# Shaping a nanobody against N-acetylglutamate synthase

The target is a bacterial N-acetylglutamate synthase, or possibly one domain of it.

Target sequence: MNYNNRIFRGRTNSENGEVGGQTRFHYRQNDDRVWATYSGGEVVSGHLQGKVHADGSLEFVYHHENVDGELMAGRCVSTPSQDSAGTLVLKENWQWFTGDRTSGRSEVEEITDDS

Starting nanobody, numbered sequentially along the chain: QVQLVESGGGLVQAGGSLRLSCAASGLTFEIIFDGWFRQAPGKEREFVAAIFLGGVTLYADSVKGRFTISRDNSKNTQYLQMNSLKPEDTAVYYCAALATRRDSTDRLAEYWGQGTQVTVSS

Modelled complex:
């Protein structure tokens, strides 16, 4: 799986998450290394970095500033899948390092720049 | 396997300084996150500081301007410089890392040190 120059948006998230439908992710990749920037909705500015595994799954750490000015950080395992329309969907299990250190699930879907 | 060993804790008077070290050992692994957490008696463990690949640092509001995290990649060691210490900084300090292992599951493994006591007296 190659994530380089692919764009995603939030689809669903647990109640304790901050990524939502207004959040956009711009992915980059070199070899087995992945990183992205993200923003929108509750997120002012965010960055993630990690590894792409041979099966296309991702493991990464993330950090962002939210709209309340709080600095948030956590970890995530991301698994690629397709929905019934053939859209690439990343199914994510995440956990905060900061705050209450709780866990959650989210989905992000691939989009084009002007969807 | 990755093993984390903290050092540098101890007793210090308010206004003083300490430098904590967290040495990582283990063959052929990749650390993608280094951080410090602390836990005072009767309280939950809380985030203190982190350093990410590329040198980006994050700090809890309670320590901004007083604490500095850094990394020496040649020694696989990260440091927490703690200046202007206050009694409320008294806690057990834990270093933490997330790393990948080449010959196990694809999941990131979470590693914690055993903790080092920091006590700040008035």
């Amino acid at each position: 799986m190659n994530y380089n120059n692919r764009i995603f948006r939030g689809r669903t998230n647990s109640e304790n998450g901050e990524v939502g439908g207004q959040t956009r992710f711009h992915y980059r990749q070199n070899d087995d290394r992945v990183w992205a920037t993200y923003s929108g909705g509750e997120v002012v500015s965010g960055h993630l970095q990690g590894k792409v595994h041979a099966d296309g799954s991702l493991e990464f750490v993330y950090h962002h500033e939210n709209v309340d000015g709080e600095l948030m950080a956590g970890r995530c395992v991301s698994t690629p899948s397709q929905d019934s329309a053939g859209t690439l969907v990343l199914k994510e299990n995440w956990q905060w390092f900061t705050g209450d250190r709780t866990s959650g699930r989210s989905e992000v879907e691939e989009i084009t720049d002007d969807s | 396997q990755v093993q984390l060993v903290e050092s540098g804790g101890g007793l210090v008077q308010a206004g003083g300084s300490l430098r904590l070290s967290c040495a990582a050992s283990g063959l052929t692994f990749e650390i993608i996150f280094d951080g410090w957490f602390r836990q005072a008696p009767g309280k939950e463990r809380e985030f203190v500081a982190a350093i990410f690949l590329g040198g980006v640092t994050l700090y809890a509001d309670s320590v901004k301007g007083r604490f500095t995290i850094s990394r020496d990649n040649s020694k696989n060691t990260q440091y927490l410089q703690m200046n202007s210490l206050k009694p409320e900084d008294t806690a057990v300090y834990y270093c933490a890392a997330l790393a990948t292992r080449r010959d196990s599951t694809d999941r990131l493994a979470e590693y914690w040190g055993q903790g080092t006591q920091v006590t700040v007296s008035s």

Every structure and outcome here is a model's prediction, and none has been checked by experiment.

## The aromatic contacts and the stem of CDR3

What happens if the binder takes F33->I, D106->P and R107->Y together? In CDR1, F33 rests on target V61 and F97. In CDR3, D106 lies near the like-charged target D55, while R107 makes a backbone hydrogen bond to target E59 and sits near target R75.

Result: The trio is predicted to be neutral, so the starting design remains the baseline. The binder shifts: I33 keeps only target F97, P106 grazes target E59, and Y107 lies against target G50, K51 and E59. New packing may offset losses such as the salt bridge from binder E30 to target R33.

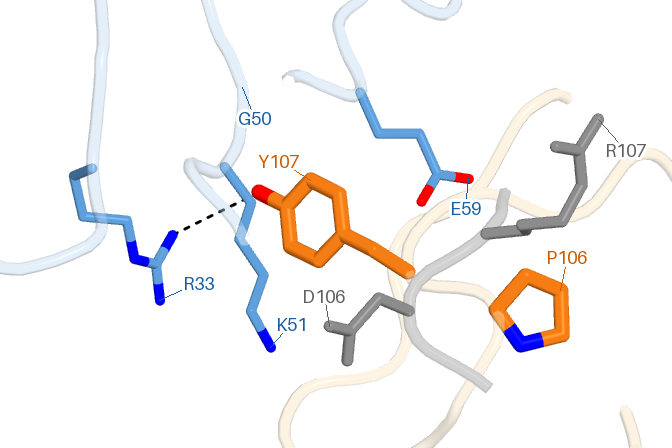
R107->Y and D106->P near target R33, G50, K51 and E59, with the old binder overlaid on the new pose (old side chains gray, new ones orange, target residues blue). Dashes in these pictures mark polar contacts in a single prediction; only those that persist from model to model count as bonds in the text.

Binder F52, in CDR2, presses against target V61 and H63. What does adding a hydroxyl with F52->Y do?

Result: This candidate is less likely to bind, by the model, which cannot place it reliably. The hydroxyl may be hard to accommodate against this surface.

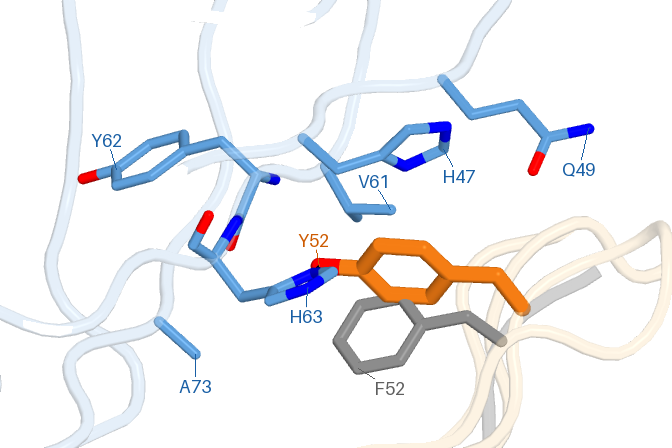
F52->Y among target H47, Q49, V61, Y62, H63 and A73.

Binder L108, in CDR3, has a backbone hydrogen bond to target E59 and lies against both E59 and F60. How does L108->R fare?

Result: It is predicted to be very harmful, and no dependable bound arrangement emerges. A long, charged side chain probably suits this packing site poorly, with target R75 nearby.

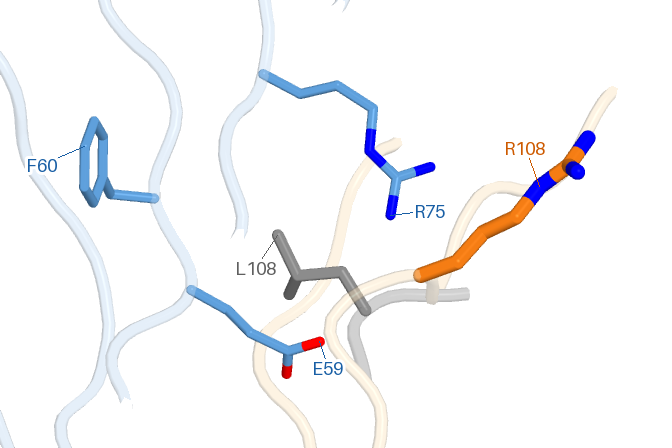
L108->R, overlaid on the earlier pose, beside target E59, F60 and R75.

What about D106->P alone, which removes the binder's negative charge near target D55?

Result: The substitution is expected to reduce affinity sharply, and the binder's position becomes uncertain. Proline may constrain the loop unfavorably. It was tolerated alongside F33->I and R107->Y, perhaps because that candidate sat differently.

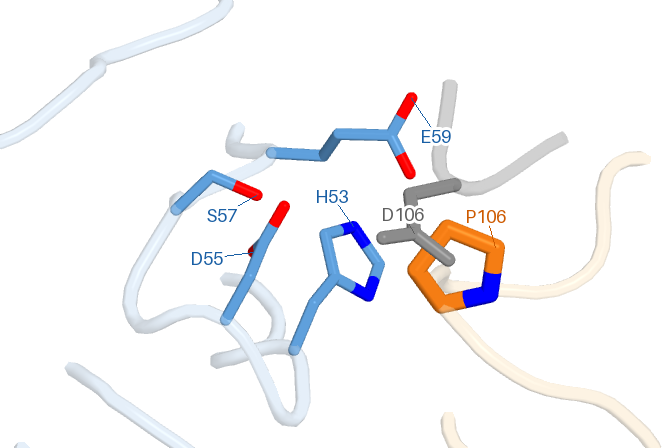
D106->P near target H53, D55, S57 and E59.

Binder L98, near the start of CDR3, touches target R75 and F97. Does moving its branch point with L98->I matter?

Result: The change is predicted to be highly beneficial, and it enters the baseline. I98 contacts target V61 and F97, and binder F52 gains target A73. Since the two isomers are similarly hydrophobic, the advantage probably comes from shape.

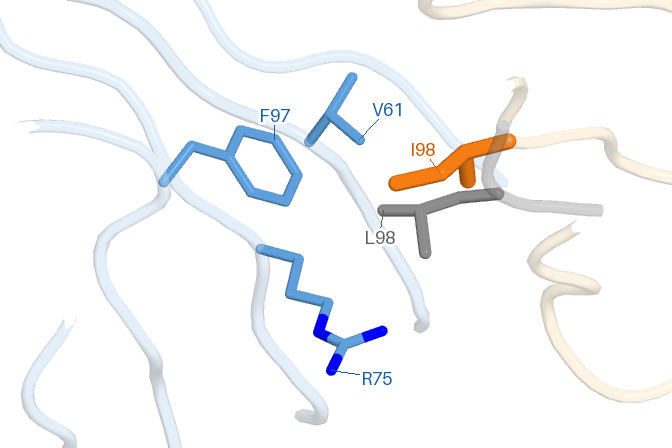
L98->I with target V61, R75 and F97.

What does the same swap do as L108->I, where the binder's leucine covers target E59 and F60 and bonds to E59 through the backbone?

Result: Here it is predicted to be strongly deleterious. I108 touches target E59 and R75 but loses F60 and the backbone bond, and binder D106 loses its backbone bond to target H53. Branching close to the main chain may disturb this stretch of the loop.

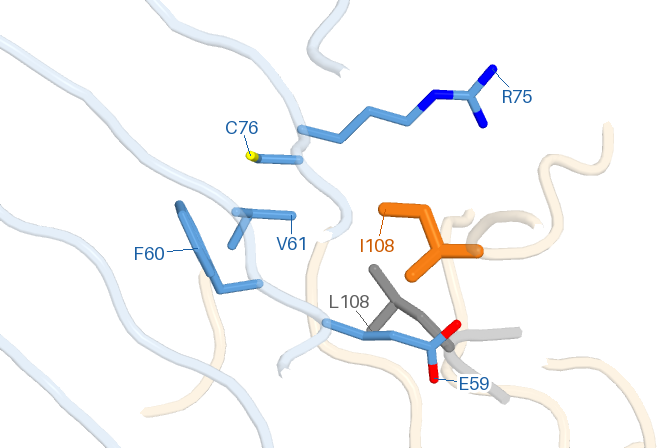
L108->I beside target E59, F60, V61, R75 and C76.

In the current baseline, binder R107 lies against target E59. What follows from R107->V?

Result: The candidate is much less likely to bind, by the model. V107 hardly reaches target E59, suggesting that a short, nonpolar side chain cannot replace arginine beside this acidic residue.

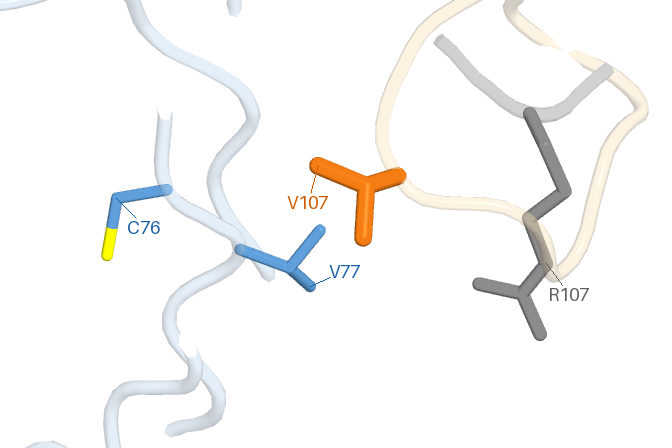
R107->V with target C76 and V77, the old binder overlaid on the new pose.

## The polar contacts and their neighbors

Binder E30, in CDR1, forms a salt bridge with target R33, while D103 and D106 in CDR3 make backbone hydrogen bonds to target K51 and H53, respectively. How do E30->I, D103->G and D106->E fare together?

Result: They are expected to reduce affinity. I30 has no lasting contact, although G103 makes backbone bonds to target D32 and K51, and E106 to K51. The missing salt bridge is a plausible cause, but this candidate does not isolate it.

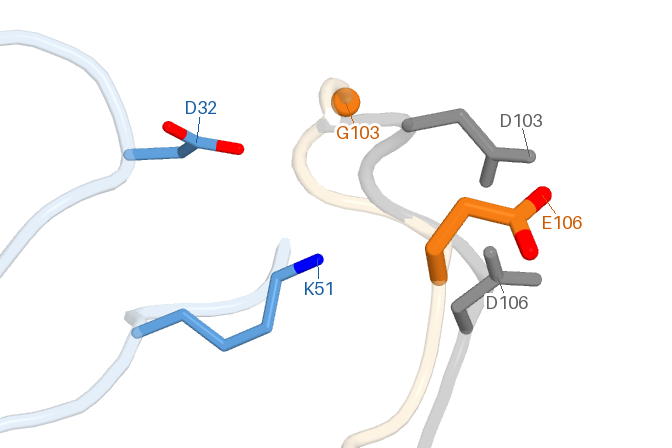
D106->E and D103->G near target D32 and K51.

Suppose binder R107, resting on target E59, becomes small and polar instead. What does R107->T do?

Result: It is predicted to be harmful. T107 makes a backbone bond to target E59, but binder D106 loses its own to target H53. Threonine costs less than valine, yet both may lack the reach this position needs.

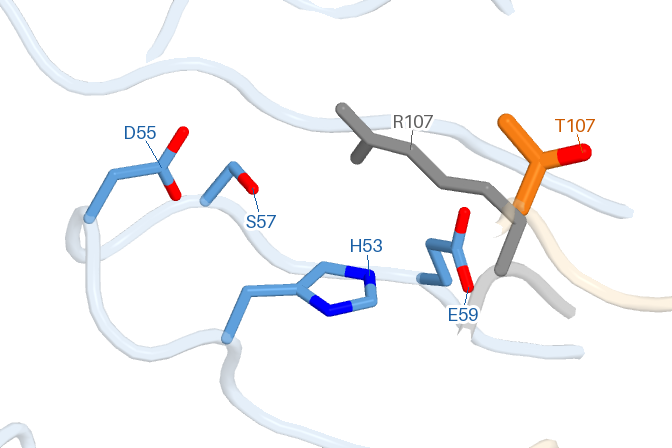
R107->T among target H53, D55, S57 and E59.

Binder E30 and E110 (in CDR3) form salt bridges with target R33 and R75, respectively, and V56 in CDR2 touches target H63. What comes of combining E30->P, V56->I and E110->G?

Result: A large drop in affinity is expected, and the model finds no convincing placement. Removing both salt bridges could explain it, though the individual effects cannot be separated.

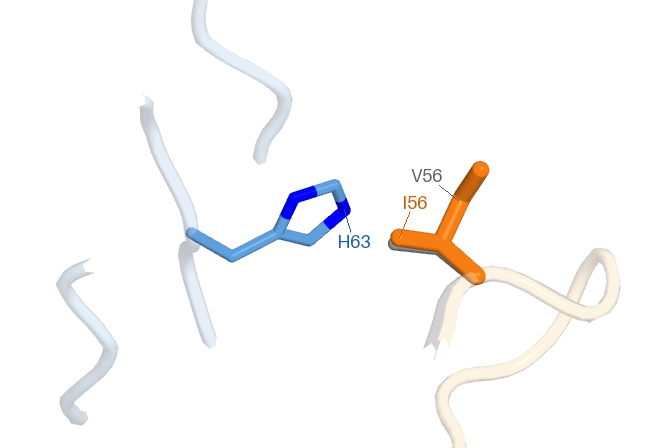
V56->I, overlaid on the earlier pose, beside target H63.

What if only the binder's partner for target R75 changes, through E110->S?

Result: This too is predicted to be very harmful. S110 still hydrogen bonds to target R75, which suggests that glutamate's charge or length supplies something a neutral hydroxyl cannot.

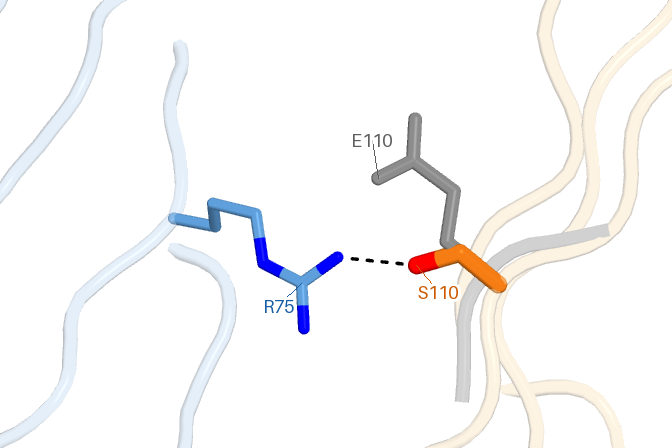
E110->S with target R75.

Binder F52 now touches target V61, Y62, H63 and A73. Binder R101 and L108 make backbone bonds to target K51 and E59, respectively, with L108 also covering target E59 and F60. How do F52->M, R101->V and L108->G perform?

Result: By the model, this candidate is far less likely to bind, and its contacts cannot be assigned with confidence. Losing both an aromatic ring and a leucine side chain probably removes too much packing, but no single substitution can be blamed.

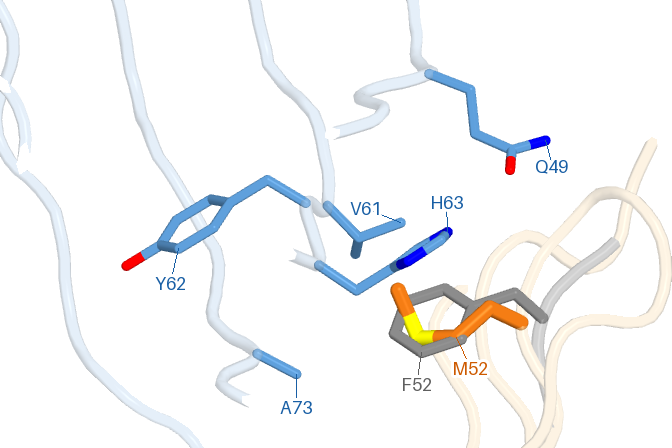
F52->M, overlaid on the earlier pose, among target Q49, V61, Y62, H63 and A73.

## In and around the middle of CDR3

Binder T105 only brushes target K51. What does an acidic side chain do there, in T105->D?

Result: It is expected to enhance affinity and joins the baseline. D105 makes backbone and side-chain hydrogen bonds to target H53, bonds to the backbone of target A54, and rests against that alanine. Binder S104 gains a backbone bond to target K51, and binder D106 moves its own from H53 to K51. The carboxylate seems to anchor the loop.

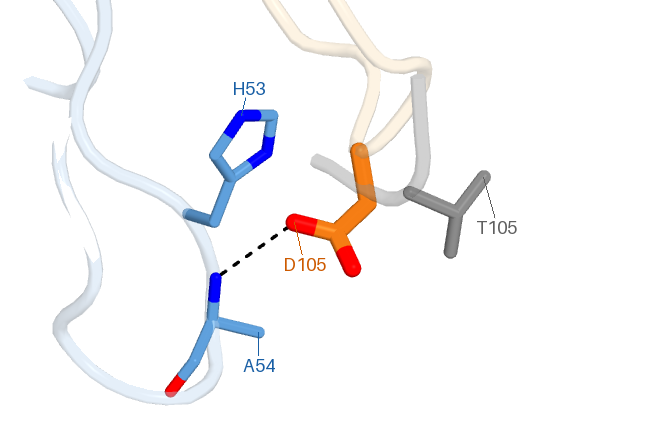
T105->D beside target H53 and A54.

Binder F33 rests on target F97, L53 in CDR2 skims target R33 and Q49, and D106 has its backbone bond to target K51. What happens with F33->W, L53->H and D106->Q?

Result: The set is predicted to be strongly deleterious. W33 touches target V61 and F97, binder H53 grazes target Q49, and Q106 loses the K51 bond and scarcely meets target H53. Either tryptophan's bulk or the lost bond could contribute.

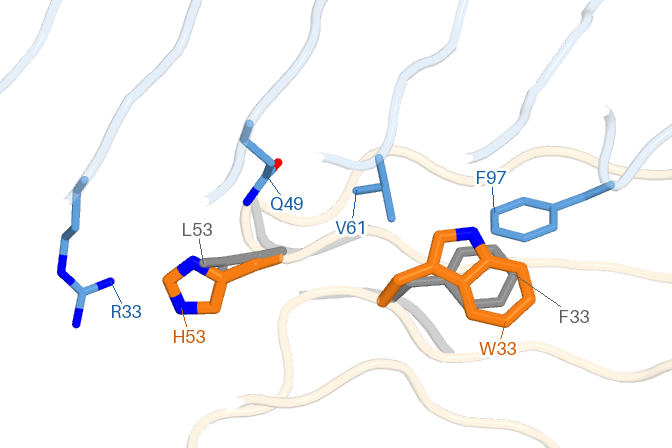
F33->W and L53->H near target R33, Q49, V61 and F97.

Binder D105 hydrogen bonds to target H53 and A54. How does a smaller polar residue compare, in D105->S?

Result: The substitution is predicted to be harmful. S105 holds no stable contact, and binder S104 and D106 lose their backbone bonds to target K51. D106 instead forms a salt bridge with K51 and bonds to target H53, but approaches the like-charged target D32. This supports an anchoring role for aspartate at 105.

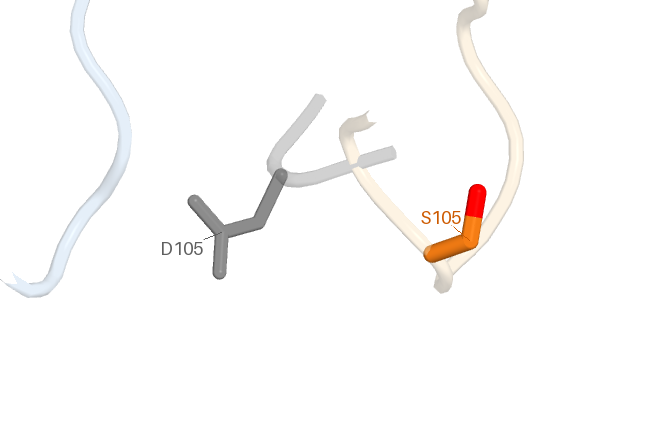
D105->S, with the old binder overlaid on the new pose.

Binder R102 sits near another positive residue, target R33. What is the effect of R102->L?

Result: Binding is less likely, by the model. L102 finds no consistent partner, and binder D105 stops resting on target A54. Arginine may suit this polar region, which includes target D32, despite the neighboring like charge.

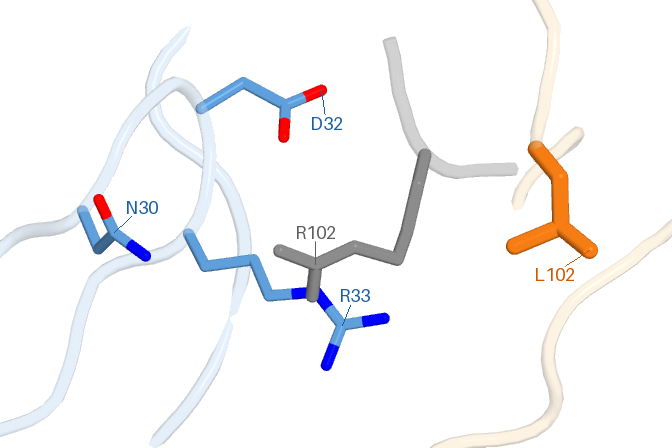
R102->L near target N30, D32 and R33.

Binder R101 makes a backbone hydrogen bond to target K51. What does reversing its charge with R101->E do?

Result: It is predicted to be harmless, but brings no gain, so the baseline keeps arginine. E101 only just reaches target K51, suggesting that neither this bond nor the positive charge is essential.

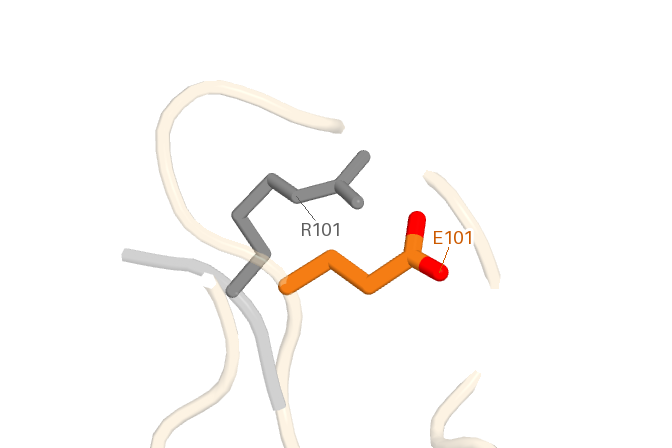
A close-up of binder substitution R101->E.

## The surface from target F97 to H63

Binder F33 lies against target F97. How does F33->W fare on its own?

Result: It is expected to reduce affinity greatly. W33 trades target F97 for V61. Binder F52 gains target Q49 but loses A73, binder F37 loses target R101, and binder D105 loses its backbone bond to target H53. The larger ring appears to unsettle the wider interface, and may also account for the earlier candidate containing it.

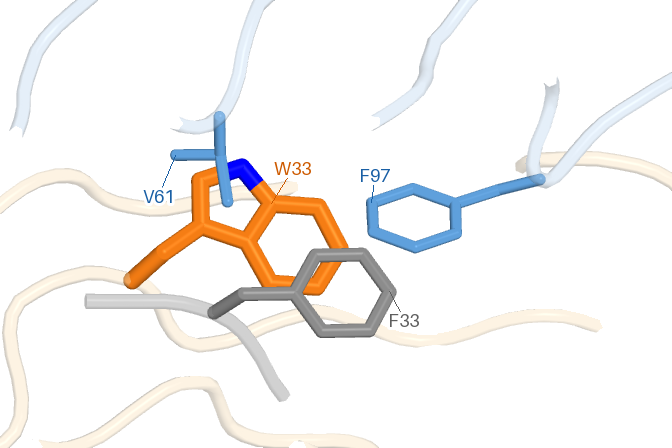
F33->W with target V61 and F97.

Binder L58, in CDR2, contacts target H63, L71 and M72, while binder S104 and D106 make backbone bonds to target K51. What do L58->I, S104->T and D106->E do together?

Result: The combination is predicted to be helpful and becomes the baseline. I58 keeps target H63 and L71, both backbone bonds persist, and T104 adds a hydrogen bond to target K51. Binder T100 now rests on K51, and binder R102 gains a salt bridge with target D32 and a bond to the backbone of target G50. Binder D105 loses its backbone bond to target H53 and its packing against A54. A better grip around K51 may outweigh those losses, though no one substitution can take the credit.

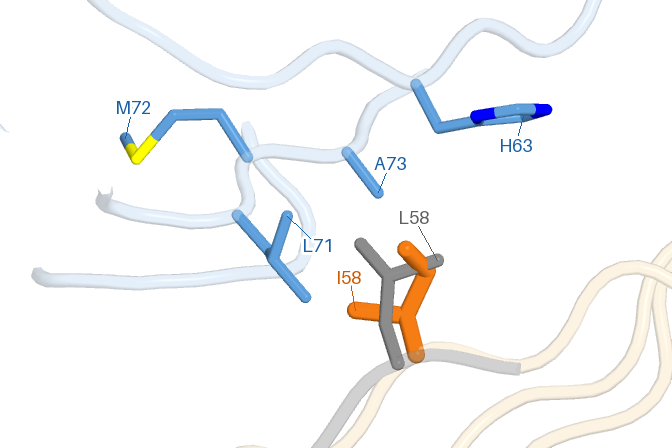
L58->I among target H63, L71, M72 and A73.

## The whole interface

This last candidate is the best overall, carrying L58->I, L98->I, S104->T, T105->D and D106->E. By the model, it is far more likely to bind than the starting design, and its interface is predicted with confidence.

Final sequence: QVQLVESGGGLVQAGGSLRLSCAASGLTFEIIFDGWFRQAPGKEREFVAAIFLGGVTIYADSVKGRFTISRDNSKNTQYLQMNSLKPEDTAVYYCAAIATRRDTDERLAEYWGQGTQVTVSS

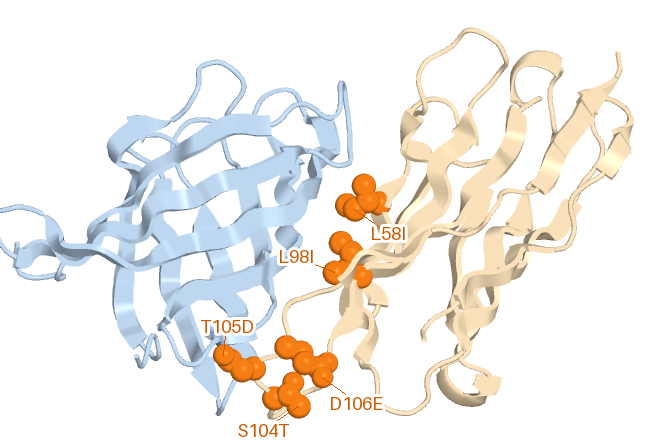
The final complex, with the target pale blue, the binder pale orange and side chains that differ from the start as orange spheres.

The predictions favor closely fitted hydrophobic side chains over target V61, H63 and F97: phenylalanine at binder 33 and 52 and isoleucine at 98, supported by framework F37 and F47. Beside target E59, they favor leucine at binder 108 and a long side chain at 107, where arginine ends up paired with target D55.

They also favor a polar CDR3 that hydrogen bonds along target K51 to A54, with aspartate at binder 105 and arginine at 102. Glutamate at binder 110 answers target R75, and binder E30 pairs with target R33, although its value is never isolated.

The predictions weigh against larger rings at binder 33 or 52, short side chains at 107, isoleucine or arginine at 108, leucine at 102, serine at 105 or 110, and proline alone at 106.